The target is an IrrE N-terminal-like domain-containing protein from Ligilactobacillus.

Target sequence: MERIFQTIDHLKARNAAYDPITLCKHLDIDILHLELGDILGFKTNFYGVSLIYVNQLLSPATARFIVAHELGHILLHQGIQPLFTQYLAHDHFISQFENEANQFAIILLLCNYYLTYRYEEAPEQLMEQIGLPTELRPLFLDTFEQLVENKQRLLHLLT

Starting minibinder: FLTMDEALAEAQEIIAVIVADVRRNVGEEDAPRVIRRVVKEVMIKMAKLGIRDDKERRRVEAQ

This is the structural model for those sequences.
């Protein structure tokens, strides 16, 4: 988790933003909304060109979550093949990378939420506000509990 | 039928050929902008083909 906090710290310091769409613009990462079937999203990096692909059927909130997730892969998991996590999600090693990208997205979007609104909501409302996919509810609750235990670290990101 | 992974690998090979051609024929000041556009266009097309092929393969296997 500390690596996630350090990465978010550097993004805020350099880009003055937590919104993943705004961060992608500052980082020269294009976001493409395509028909992707059952795939929620993925990313590529060819010849210094970074792209995030998002399933065009997603709600705006969930699309933002997927962008944050793929941004997490770009920043934390360089060299991982596109779509690798979809085909190997049941693989424990690949599931670890997915969990890190999901935790990055959760924390980034919570920082964006708190910086924007500056008030506290119940976890259920926060899950909806950040566009959390339903299957990630247990991970969100675990991540949120860890953030409460590390309140000073979170407050540092908000300042 | 190509899987999405196979489609993306073929896209990378096609992009490499086109990038080499752009670097030969486009000035250094413009080459990065042209490369970015080409990468986007190729990736969009190949992603659509990979999704289409995946759907057709699954439909055939379900018969």
């Amino acid at each position: 988790m500390e690596r996630i906090f350090q990465t978010i710290d550097h993004l805020k310091a350099r880009n003055a933003a937590y919104d993943p769409i705004t961060l992608c613009k500052h980082l020269d990462i294009d976001i493409l909304h395509l028909e992707l079937g059952d795939i929620l999203g993925f990313k590529t990096n060819f010849y210094g060109v970074s792209l995030i692909y998002v399933n065009q059927l997603l709600s705006p909130a969930t699309a933002r979550f997927i962008v944050a997730h793929e941004l997490g892969h770009i920043l934390l998991h360089q060299g991982i093949q596109p779509l690798f996590t979809q085909y190997l999600a049941h693989d424990h090693f690949i599931s670890q990378f997915e969990n890190e990208a999901n935790q990055f997205a959760i924390i980034l979007l919570l920082c964006n939420y708190y910086l924007t609104y500056r008030y506290e909501e119940a976890p259920e409302q926060l899950m909806e506000q950040i566009g959390l996919p339903t299957e990630l509810r247990p991970l969100f609750l675990d991540t949120f509990e860890q953030l409460v235990e590390n309140k000073q670290r979170l407050l540092h990101l908000l300042t | 039928f190509l899987t999405m992974d196979e489609a993306l690998a073929e896209a990378q090979e096609i992009i490499a050929v086109i990038v080499a051609d752009v670097r030969r024929n486009v000035g250094e000041e413009d080459a990065p902008r042209v490369i970015r556009r080409v990468v986007k266009e190729v990736m969009i097309k190949m992603a659509k083909l990979g999704i289409r092929d995946d759907k057709e393969r699954r439909r055939v296997e379900a018969q």

Every structure and effect described here rests on computational prediction, not on measurement.

## Round 1: M43V

Once M43V is introduced, the predicted interaction between binder and target stays about the same. Met43, on binder helix 2, rests against the target's strand residues Phe46, Leu51 and Tyr53. The shorter valine keeps both aromatic neighbours, which may be enough to maintain the fit, but does not reach Leu51. Elsewhere, binder Asp5 loses touch with target Tyr87. The starting design remains the parent, the best design so far and the base for the next substitution.

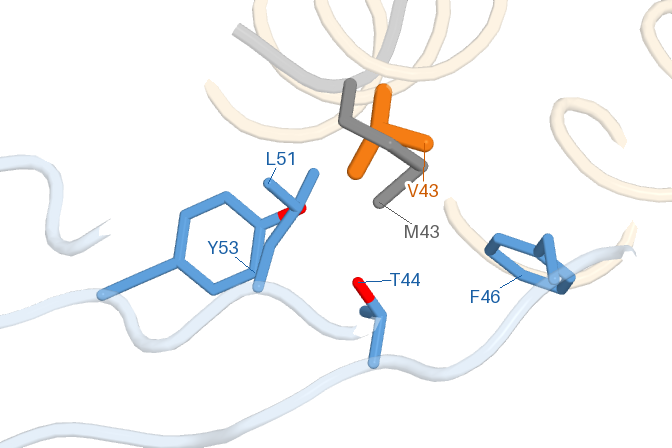
M43V, with the old side chain in gray, the new one in orange, and target Thr44, Phe46, Leu51 and Tyr53 in blue. Only one of the repeated predictions is pictured each time, with dashes for its possible hydrogen bonds; the description keeps to bonds found in a majority of the models.

## Round 2: I51V

With I51V in place, the binder is predicted to outbind the parent. Position 51, further along helix 2, meets Leu36 in a target loop as either isoleucine or valine. The new contact is two turns away, where binder Ile44 picks up target Leu34. Removing one carbon while keeping a branched, nonpolar side chain may let the helix settle better against the target. I51V is carried forward.

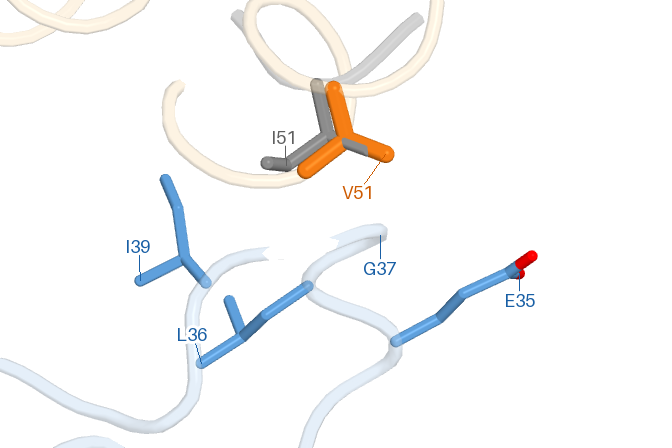
I51V beside target Glu35, Leu36, Gly37 and Ile39.

## Round 3: R36H

For the modelled complex, R36H is an affinity-reducing change. Arg36 on binder helix 2 forms salt bridges with target Asp28 and Asp30, donates a hydrogen bond to the Asp28 backbone and lies against target Val49. Histidine makes no consistent contact with the target, and the binder adopts a different pose. Being shorter and mostly uncharged at neutral pH, it probably cannot hold the acidic pair. The parent keeps Arg36.

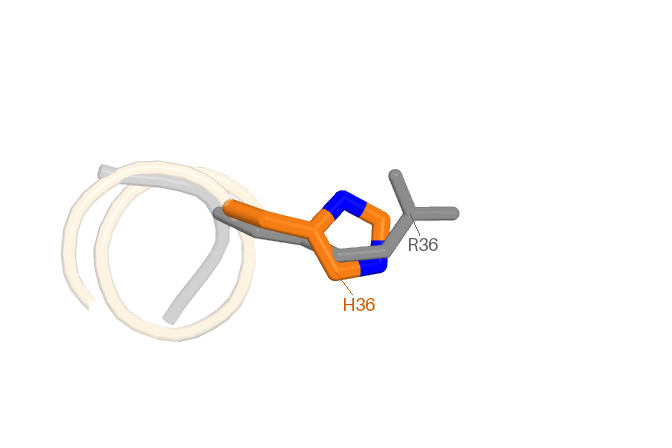
R36H, with the old binder laid onto the new pose and no target residue near enough to draw.

## Round 4: A47E

With A47E in place, the target is expected to be engaged far worse than by the parent. Ala47 on binder helix 2 only grazes target Leu34 and Phe42. The variant cannot be placed reliably on the target, so the glutamate's contacts are unknown. A likely cause is that a larger, charged group is pushed into a tight hydrophobic spot, where it would shed water without gaining a partner. Ala47 stays.

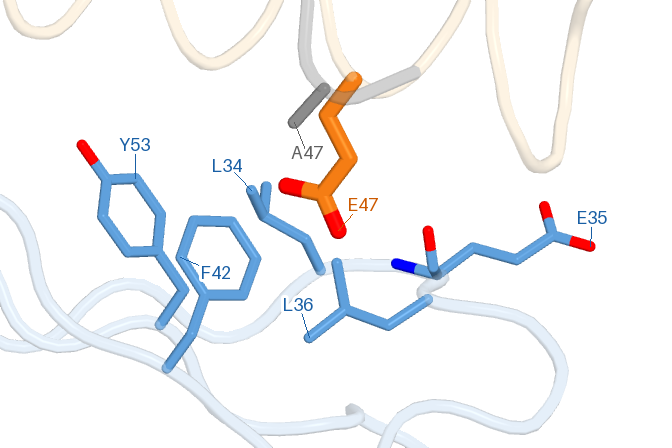
A47E laid onto the parent's pose, with target Leu34, Glu35, Leu36, Phe42 and Tyr53.

## Round 5: V39W

When V39W is introduced into the parent, predicted binding declines sharply. Val39 on binder helix 2 fits against target Phe46 and Val49, whereas the tryptophan variant yields no trustworthy arrangement of the complex. Both side chains are hydrophobic, so size is the probable trouble: an indole ring could keep the helix from lying against the target's strands. The substitution is dropped.

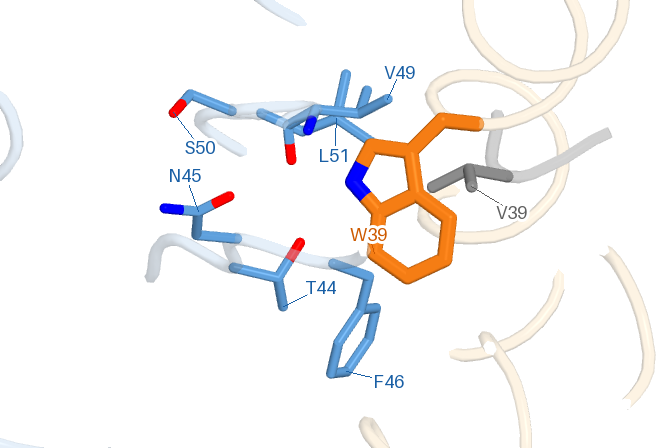
V39W laid onto the parent's pose, with target Thr44, Asn45, Phe46, Val49, Ser50 and Leu51.

## Round 6: Q12G

Per the model, binding after Q12G moves neither up nor down appreciably relative to the parent. Gln12 on binder helix 1 leans on target Phe46, and glycine leaves only a trace of that contact. Since the whole side chain can go, even in exchange for a residue that usually destabilizes helices, this contact seems to contribute little. The parent is unchanged.

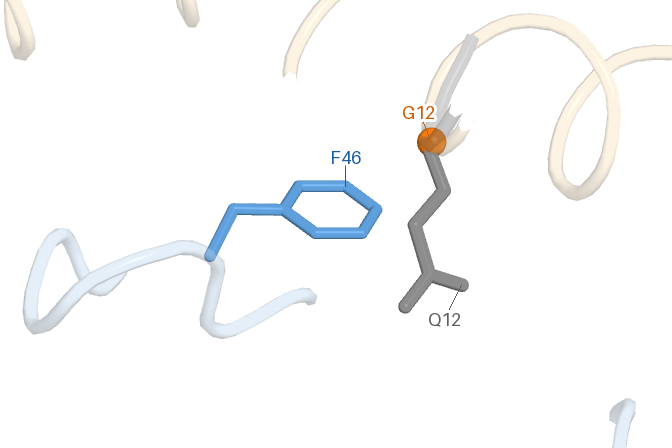
Q12G next to target Phe46.

## Round 7: I44M

Once I44M is introduced, the computed interaction weakens. Ile44 on binder helix 2 spans Leu32 and Leu34 on a target strand, while methionine retains only Leu34. The flexible, unbranched chain is still nonpolar, but appears to fit this surface less well than a compact, branched one. I44M is not kept.

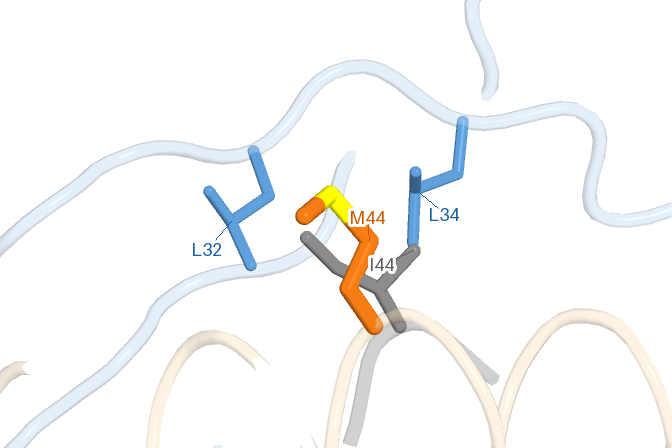
I44M with target Leu32 and Leu34.

## Round 8: M43V

With M43V in place, this time on a parent carrying I51V, the modelled binder appears to outbind that parent. Binder Met43 touches target Phe46, Leu51 and Tyr53. Valine keeps Tyr53 and trades the others for target Phe42 and Thr44, while binder Val39 takes up the contact with target Leu51.

The same substitution is neutral in round 1, so its value seems to depend on the background. Perhaps shortening both binder positions 43 and 51 lets helix 2 seat in a way that shortening 43 alone does not. M43V joins I51V in the parent.

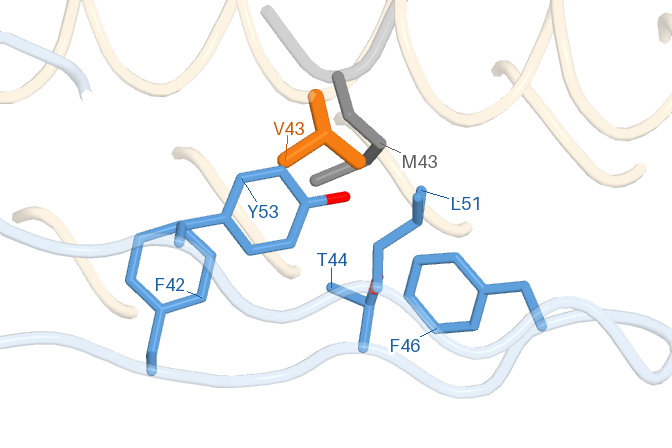
M43V among target Phe42, Thr44, Phe46, Leu51 and Tyr53.

## Round 9: I44T

For the binder in complex with the target, I44T is predicted to be a strongly affinity-enhancing change. In this parent, binder Ile44 contacts only target Leu34. Threonine preserves that contact and hydrogen-bonds to target Tyr53 through both its side chain and its backbone. The backbone of binder Lys40 also gains a hydrogen bond to Tyr53. Nearby, binder Val43 leaves target Phe42 and replaces binder Val39 against target Leu51.

Threonine is branched like isoleucine, but smaller and equipped with a hydroxyl. That plausibly suits a site where a leucine sits beside the polar tip of a tyrosine. I44T is carried forward.

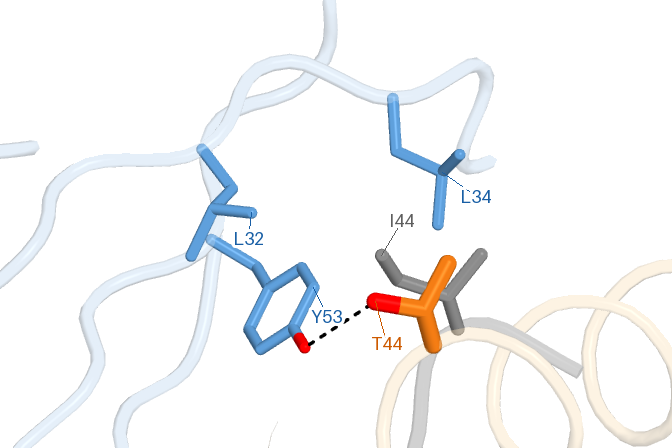
I44T with target Leu32, Leu34 and Tyr53.

## Round 10: R36K

With R36K in place, the target is engaged about as well as by the parent, according to the prediction. Like the arginine, binder Lys36 forms salt bridges with target Asp28 and Asp30 and touches Val49. The hydrogen bond to the Asp28 backbone disappears, as does the contact between binder Lys40 and target Leu32. Set beside the histidine result, this suggests that a positive charge on a long side chain is the main requirement. The parent retains arginine.

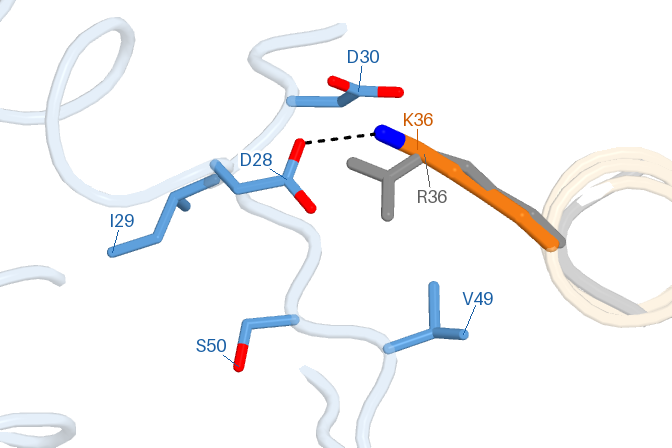
R36K near target Asp28, Ile29, Asp30, Val49 and Ser50.

## Round 11: M4F

When M4F is introduced into the parent, modelled binding holds steady. Met4, near the start of binder helix 1, contacts the target loop residue Ile39. Phenylalanine keeps that contact and reaches target Phe42, which binder Val43 also regains. The ring is compatible with these nonpolar neighbours, but the extra contacts bring no evident benefit. Met4 stays.

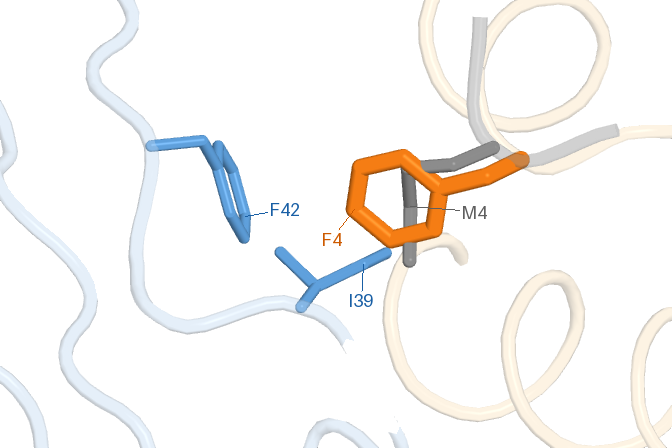
M4F beside target Ile39 and Phe42.

## Round 12: V19E

Per the model, binding after V19E stays roughly level with the parent. Valine and glutamate at this helix 1 position both lie against Tyr47 in a target loop, and the variant loses the contact of binder Lys40 with target Leu32. Glutamate may be tolerated here, unlike at binder position 47, because its methylene groups can meet the ring while its charge stays in water. V19E is not adopted.

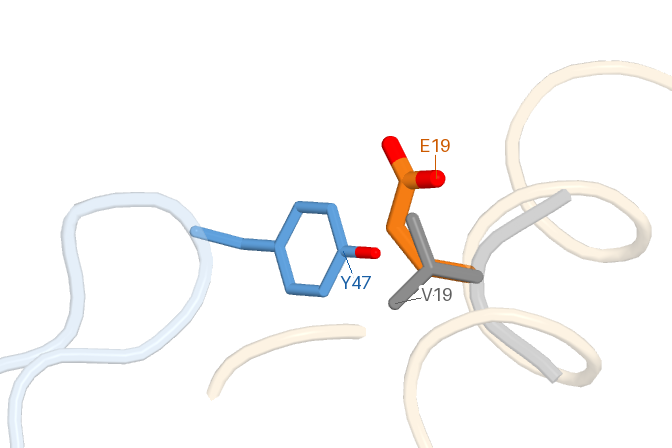
V19E next to target Tyr47.

## Round 13: R36N

Once R36N is introduced, the predicted interaction weakens greatly. In the parent, Arg36 ties helix 2 to target Asp28, Asp30 and Val49. With asparagine, no dependable pose emerges from which to read contacts. A short, neutral amide cannot form salt bridges, so the result fits the need for charge and reach inferred from histidine and lysine. Arg36 is retained.

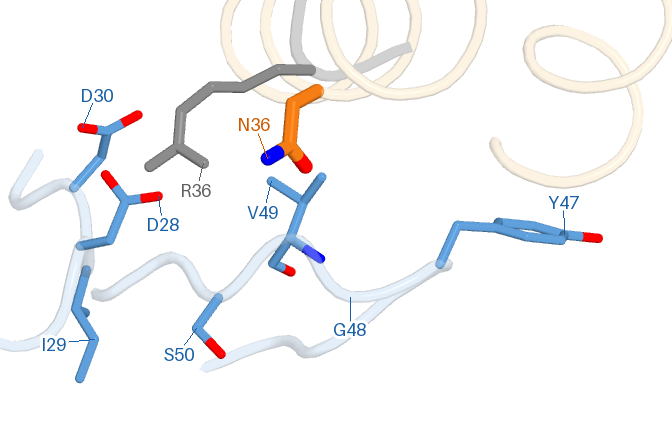
R36N laid onto the parent's pose, with target Asp28, Ile29, Asp30, Tyr47, Gly48, Val49 and Ser50.

## Round 14: V43L

With V43L in place, the binder is expected to underperform the parent. Binder Val43 sits against target Phe46, Leu51 and Tyr53. Leucine keeps the aromatic residues but exchanges Leu51 for target Thr44. Binder Val39 also loses target Phe46, and the backbone of binder Lys40 loses its hydrogen bond to Tyr53. The longer side chain may prop the helix away from the strands, in line with valine's advantage over methionine once I51V is present. Val43 stays.

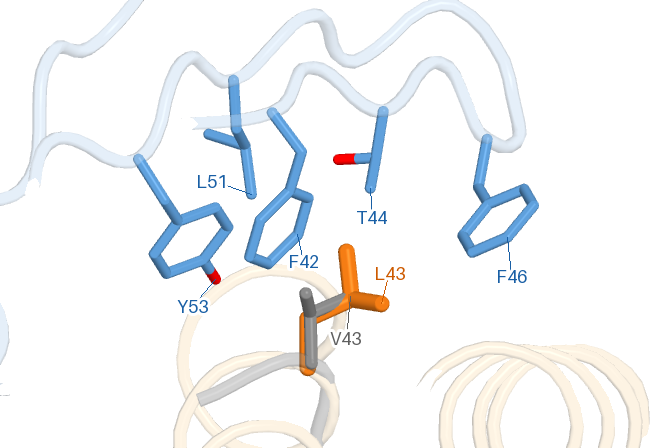
V43L among target Phe42, Thr44, Phe46, Leu51 and Tyr53.

## Round 15: A16F

In the computed complex, A16F is essentially affinity-neutral. Ala16 on binder helix 1 only brushes target Tyr47, and the much larger phenylalanine does no more, although binder Asp5 gains a contact with target Gln86. The position probably lies at the rim of the interface, where added bulk neither clashes nor fills a pocket. The parent keeps alanine.

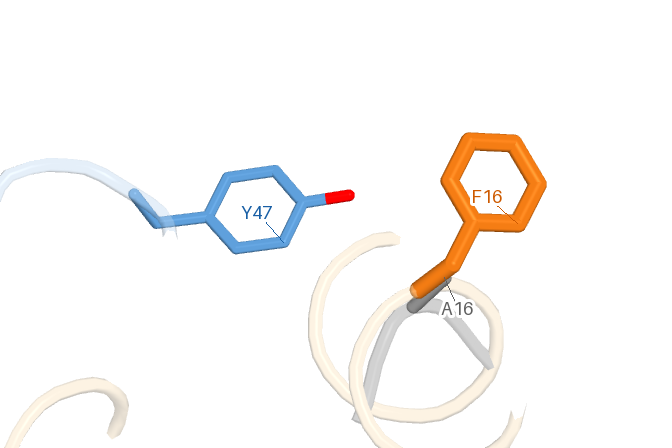
A16F near target Tyr47.

## Round 16: Q12Y

With Q12Y in place, the target is predicted to be engaged about as well as by the parent. Tyrosine lies against target Phe46 just as binder Gln12 does, and finds no further partner. Glycine, glutamine and tyrosine all fare similarly, which suggests that this helix 1 position has little influence on binding. Q12Y is not carried forward.

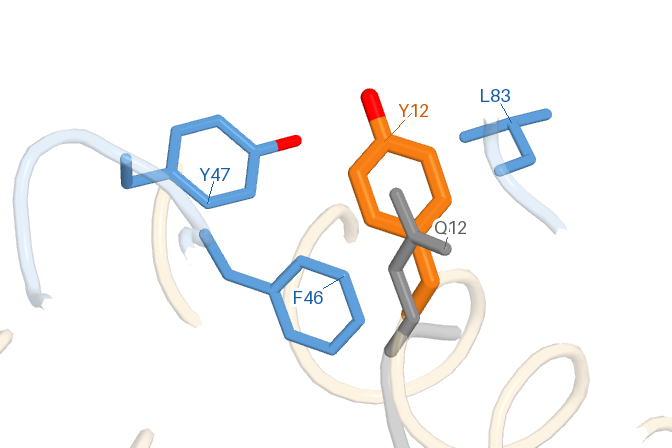
Q12Y with target Phe46, Tyr47 and Leu83.

## Round 17: T44K

When T44K is introduced into the parent, computed binding declines. Lysine still touches target Leu34, but the hydrogen bonds to target Tyr53 vanish, both from binder position 44 and from the binder's Lys40 backbone. Packing shifts too: binder Val39 trades target Val49 for Leu51, and binder Val43 trades target Phe46 for Phe42. Lysine's long chain can apparently supply the nonpolar contact but cannot replace a hydroxyl held close to the helix. The parent keeps Thr44.

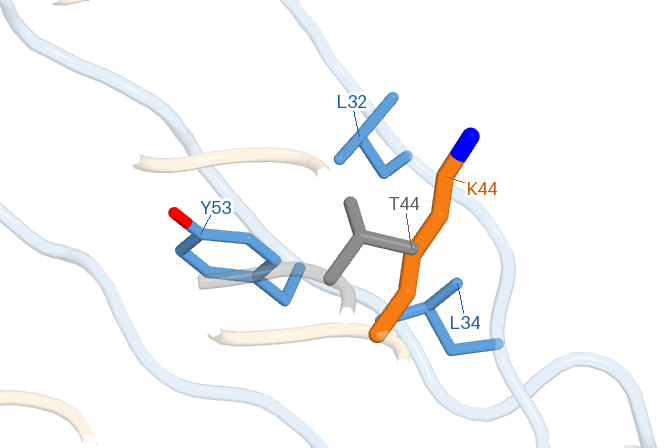
T44K with target Leu32, Leu34 and Tyr53.

## Final design

The best design in the series is I51V+M43V+I44T. It is predicted to bind far better than the starting minibinder, and its interface is modelled with confidence.

Final sequence: FLTMDEALAEAQEIIAVIVADVRRNVGEEDAPRVIRRVVKEVVTKMAKLGVRDDKERRRVEAQ

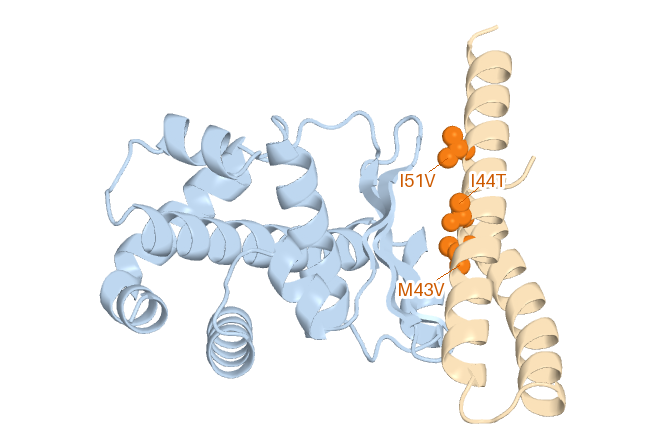
The whole final complex, with the target in pale blue, the binder in pale orange and the side chains changed by I51V+M43V+I44T as orange spheres.

## What this target wants from a binder

The predictions favor compact side chains along the middle of binder helix 2. Valine is preferred to isoleucine at position 51, against target Leu36. In that background, valine is also preferred to methionine or leucine at position 43, against target Phe46, Leu51 and Tyr53. At binder position 44, threonine gives the largest predicted gain, combining contact with target Leu34 and hydrogen bonds to Tyr53.

At binder position 36, the predictions favor a long, positively charged residue, arginine or lysine, facing target Asp28 and Asp30. Binder Lys40, Lys55 and Arg58 form further modelled salt bridges with target Asp30, Glu35 and Asp38, respectively, although no substitution tests their importance. Helix 1 is more permissive, with the changes tried at positions 4, 12, 16 and 19 making little difference.

The substitutions to avoid, by these predictions, are all on binder helix 2: a shorter, uncharged residue at 36, a bulky ring in place of Val39, a longer side chain at 43, methionine or lysine at 44, and glutamate in place of the small, nonpolar Ala47.